User: The target is a DUF86 domain-containing protein from the Bacteroidota/Chlorobiota group.

Target sequence: MSKRDDRLLLQDMAEAVDKILRYTEGRSFDQWQGDEFLQDAVIRNFEVIGEACRHLSHALTREHPDIDWGGIRDFRNLLVHEYFGVDATIVWEILSTDLPKLRTRLHELVGR

Starting minibinder: MRREFVRRAVRAISNNASEEEVAEILRSYLGPEDEDPIDEFVEAYEENRDNHIAVYLLLMRFLREVEQ

All structures and binding effects here are computed, with nothing measured. What do the binder edits R2N and R64V do in the first round?

Advisor: The variant is predicted to bind more weakly, so the starting design remains the template. Its R2, in helix 1, forms a salt bridge with target D87, and R64, in helix 4, with target E82. Removing these charge pairs may explain the decline, but the variant cannot be placed reliably on the target.

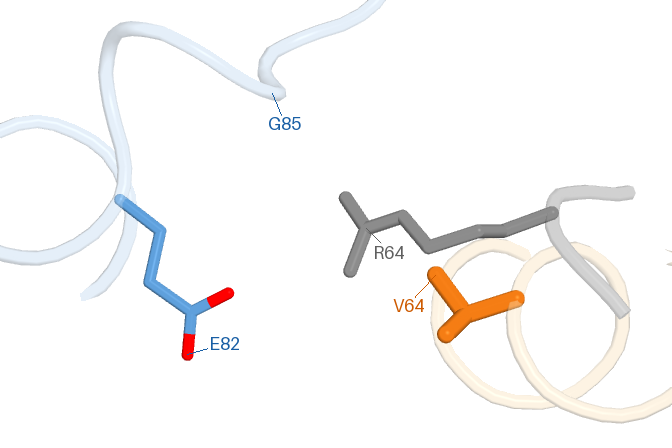
R64V beside target E82 and G85, with the old side chain gray, the new one orange and target residues blue. Here and below, any dashes link polar atoms that lie close in one sampled model; the text goes by what most predictions agree on, which may be fewer bonds.

User: What about N51K, H52T and L57V?

Advisor: This design scores far above the start and becomes the template. Loop residue K51 rests against target D68, which N51 only grazed. In helix 4, T52 hydrogen-bonds to target D98, and V57 meets target D74 and F75, whereas L57 met L78. The binder shifts, gaining backbone hydrogen bonds from I53 and A54 to target D68. Better seating of the helix probably helps, though no single edit can be credited.

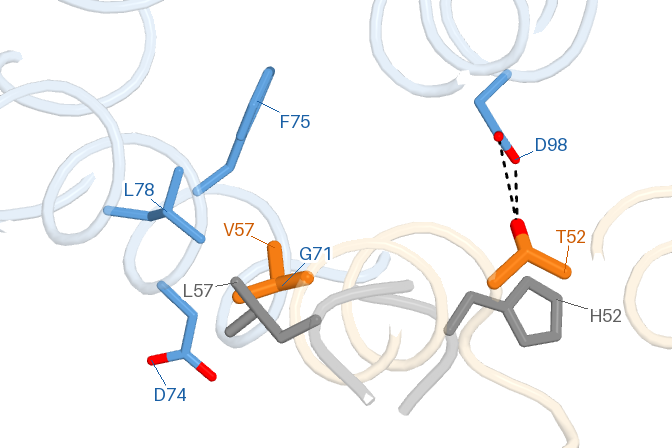
L57V and H52T with target D74, F75, L78 and D98.

User: And R61Y, further along helix 4?

Advisor: Predicted binding is about unchanged, and the template stays. A salt bridge with target E82 gives way to tyrosine packing against target L78, perhaps an even trade of charged for nonpolar contact.

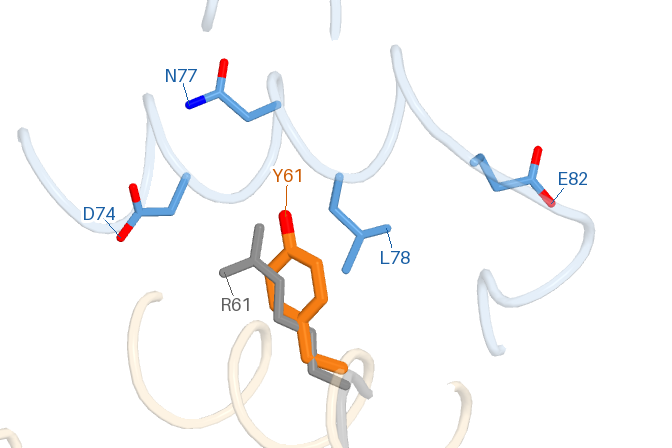
R61Y near target L78 and E82.

User: How does M60Y fare in that helix?

Advisor: It is expected to be a much weaker binder and is dropped. The flexible M60 lies among target F75, L78, V86, D87 and I90. Tyrosine hydrogen-bonds to the target's G85 backbone but leaves F75, and binder T52 loses its bond to target D98. The rigid ring may disturb the helix's fit.

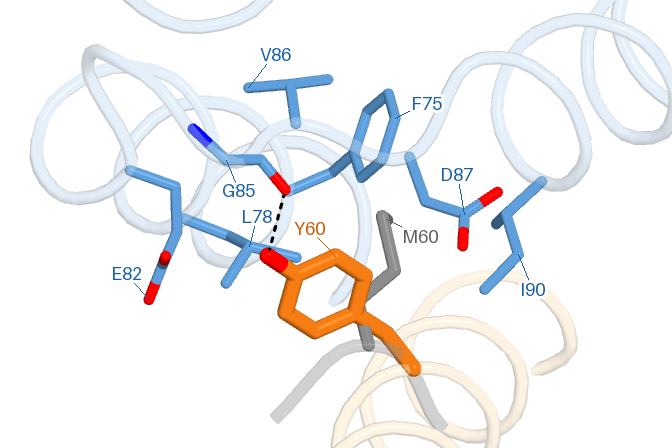
M60Y among target F75, L78, G85 and I90.

User: What if I53M accompanies M60Y?

Advisor: The pair greatly underperforms the template in silico, so neither is kept. M53 reaches target F75 and I94 instead of D98, and Y60 hydrogen-bonds to target E82 and G85. Yet the bonds from binder T52 to target D98 and binder A54 to target D68 disappear. The new contacts apparently cannot compensate.

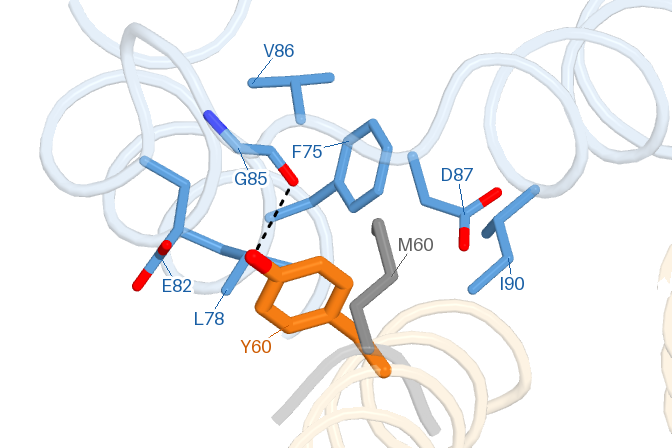
M60Y with target L78, E82, G85 and D87.

User: What comes of V10L, M60Q and R64S?

Advisor: They score about level with the template, which stands. In helix 1, L10 adds target T89 and I90 to valine's contact with E93. Q60 leaves target F75 but bonds to the D87 backbone, while S64 replaces the salt bridge to target E82 with a hydrogen bond. Gains and losses may cancel.

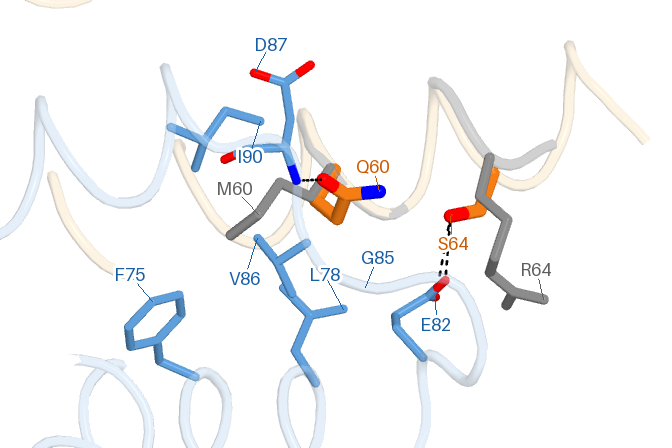
M60Q and R64S near target F75, E82 and D87.

User: And V10L with R3Q?

Advisor: These edits are predicted to improve binding, and both enter the template. Binder position 3 only brushes the target around Q33 with either side chain. L10 again spans target T89, I90 and E93, so leucine's longer nonpolar reach is the likelier cause, though it is not tested alone.

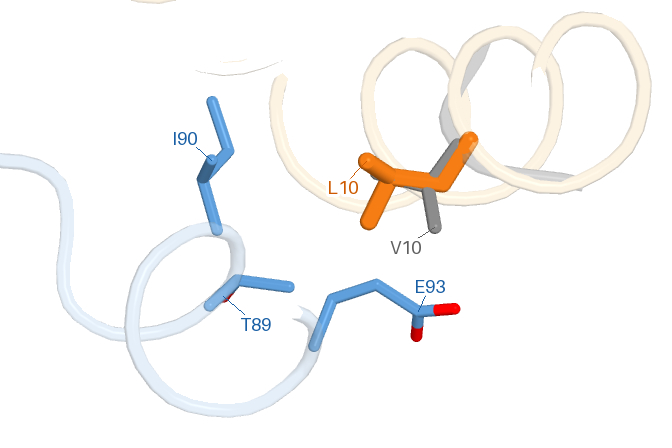
V10L facing target T89, I90 and E93.

User: What does Y56K do in helix 4?

Advisor: The design is predicted to bind more tightly and becomes the template. Tyrosine lay against target I90, E93 and I94. Lysine keeps I90 and E93, adding a hydrogen bond to target T97 and a salt bridge with D98. A hydrocarbon stem with a positive tip seems well suited to this nonpolar patch edged with acids. Binder Q3 also gains a hydrogen bond to target Q33.

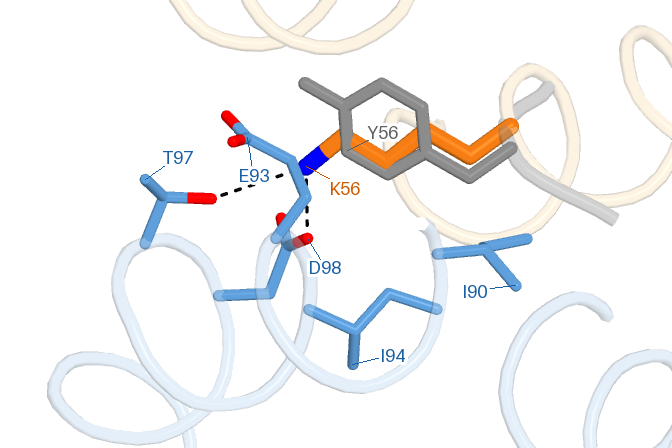
Y56K with target I90, E93, I94, T97 and D98.

User: Suppose S14H is combined with K56Y.

Advisor: That scores far below the template and is discarded. Restoring tyrosine removes lysine's bonds to target T97 and D98. In helix 1, the small S14 hydrogen-bonded to target E93 and T97, whereas histidine hardly reaches E93. Both polar losses probably contribute.

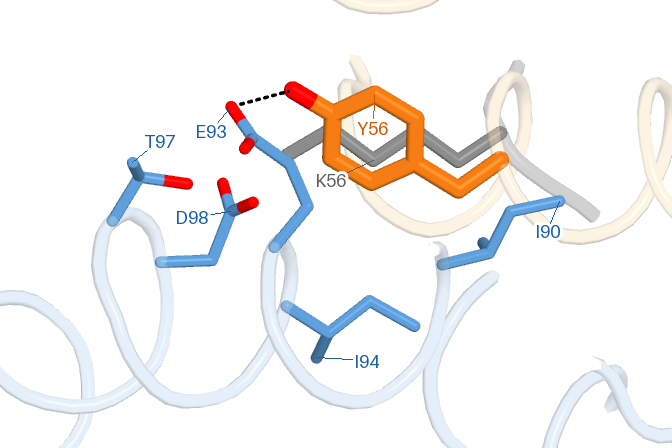
K56Y beside target I94, T97 and D98.

User: How about T52R?

Advisor: It makes no clear difference in silico, so T52 stays. Arginine gives up the hydrogen bond to target D98 and only skims that residue and D68. A positive charge near these acids might offset the loss.

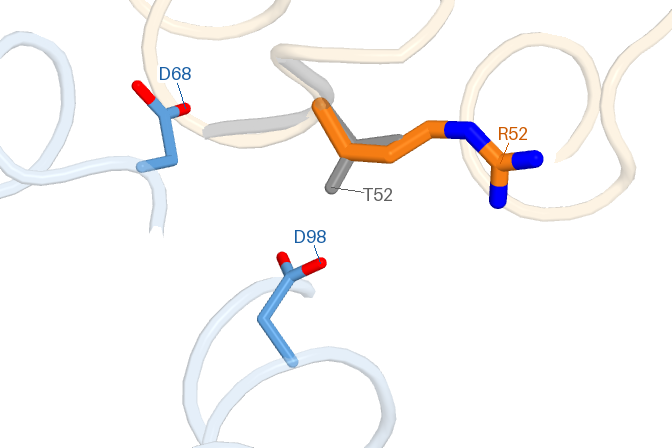
T52R with target D68 and D98.

User: What happens with I38V and M60Q?

Advisor: Together they are predicted to impair binding and are not kept. Binder position 38, in helix 3, has no stable target contact either way. M60 touched target D87 and I90; Q60 touches L78, V86 and I90 and bonds to the D87 backbone. Burying a polar amide there may be costly, or V38 may affect the binder's fold.

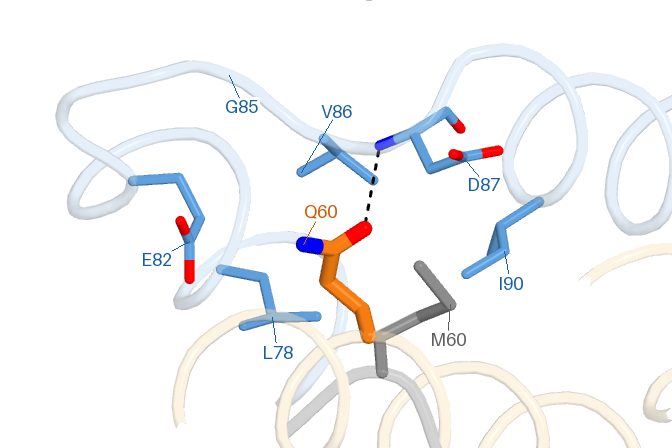
M60Q among target L78, V86, D87 and I90.

User: And a round with D39L, A54M and R64S?

Advisor: Expected binding is much the same, leaving the template in place. Binder position 39 stays off the interface. M54 keeps the backbone bond to target D68 and adds packing against G70, G71 and D74, possibly balancing the loss of binder R64's salt bridge with target E82.

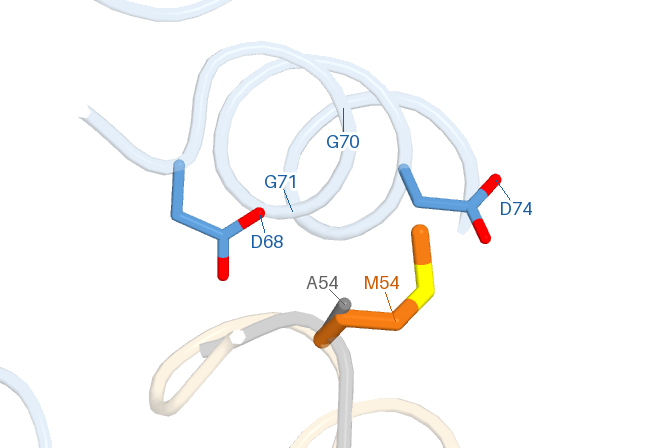
A54M near target D68, G70, G71 and D74.

User: What do R7M and L10I do in helix 1?

Advisor: The variant underperforms in silico and is set aside. M7 retains arginine's contacts with target F29 and T89, but I10 loses T89, and binder S14 parts from target T97. Isoleucine branches closer to the backbone than leucine and may fit less well.

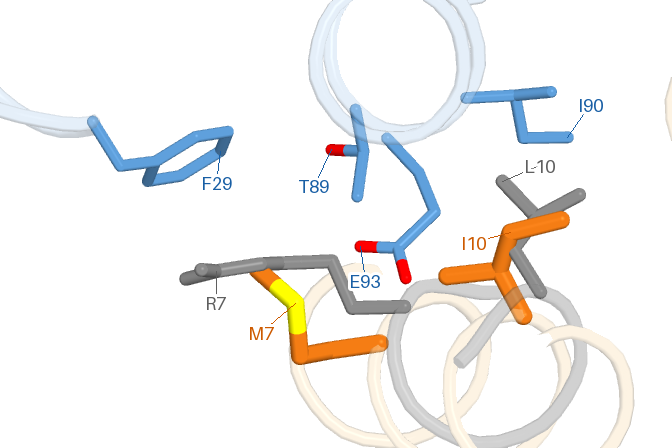
L10I and R7M with target F29, T89, I90 and E93.

User: What about E46A, D50G and R64S?

Advisor: This is expected to be a weaker binder, so the template holds. Binder positions 46, in helix 3, and 50, in a loop, make no lasting target contact before or after. S64 forfeits the salt bridge with target E82. Since R64S also appears in rounds with little predicted change, that loss may not be the whole explanation.

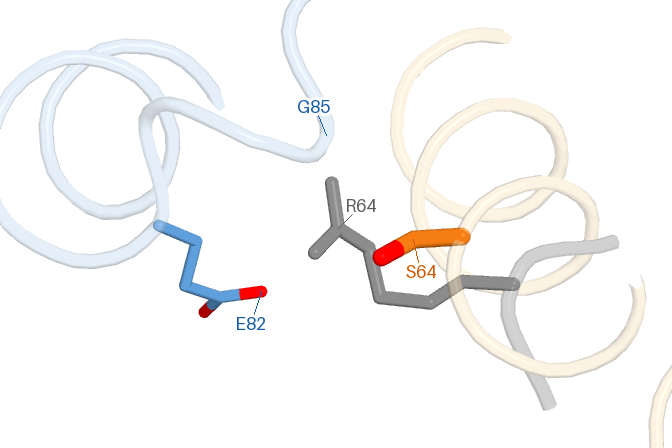
R64S beside target E82 and G85.

User: How do R7Q, L10I and S14Q fare?

Advisor: They are predicted to impair binding severely, and none is carried forward. Q7 loses target F29 and T89, I10 also leaves T89, and Q14 bonds to target E93 but no longer to T97. Binder R11 loses its salt bridge with target E93 too, suggesting a looser fit along helix 1.

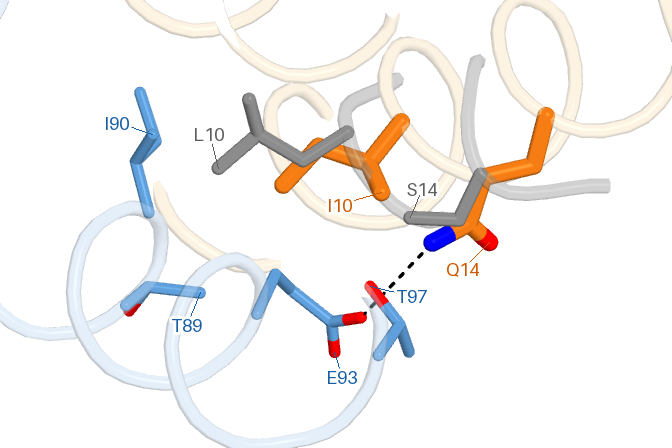
L10I and S14Q facing target T89, I90, E93 and T97.

User: And Q3F, T52K and I53Y?

Advisor: The variant is predicted to bind far more weakly and is dropped. In the template, Q3 hydrogen-bonds to target Q33, T52 to target D98, and I53 sits against target G71 and D98 with its backbone bonded to D68. Aromatic rings might crowd these sites, but without a dependable model of the complex, the cause is unknown.

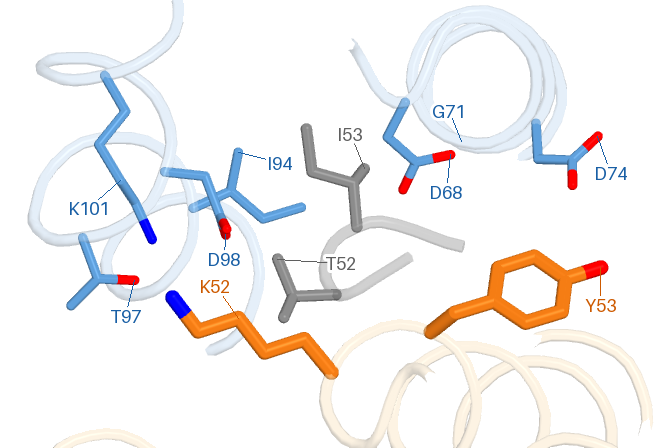
I53Y and T52K overlaid on the template's pose, near target D68, G71 and D98.

User: Which design comes out best, and what does this target want?

Advisor: The best carries R3Q, V10L, N51K, H52T, Y56K and L57V. It is expected to be a much stronger binder than the start, and its interface is modelled with confidence.

Final sequence: MRQEFVRRALRAISNNASEEEVAEILRSYLGPEDEDPIDEFVEAYEENRDKTIAVKVLLMRFLREVEQ

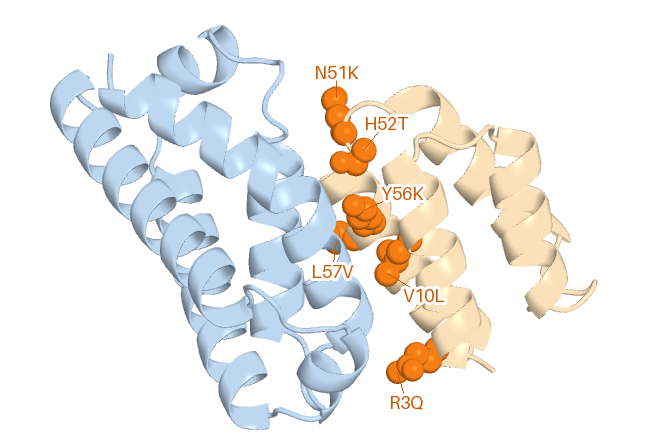
The final complex, with the target pale blue, the binder pale orange and side chains that differ from the start as orange spheres.

The predictions favor two helices covering the target's nonpolar surface around F75, L78 and I90, with polar partners for the surrounding acids. On binder helix 4, the clearest gain from a single edit is lysine at 56, reaching target T97 and D98. Binder K51, T52 and V57 are favored as a group, with the backbone at 53 and 54 bonded to target D68, and flexible, nonpolar methionine suits position 60.

On binder helix 1, they favor leucine at 10 against target T89 and I90, a small hydrogen-bonding serine at 14, and Q3, R7 and R11 alongside. Binder R2 and R64 pair with target D87 and E82, although some combinations tolerate serine at 64.

The predictions argue most directly against tyrosine at binder position 60. On the less certain evidence of combined edits, they also discourage isoleucine at 10, larger residues at 14, aromatics at 3 and 53, and removing R2 and R64 together.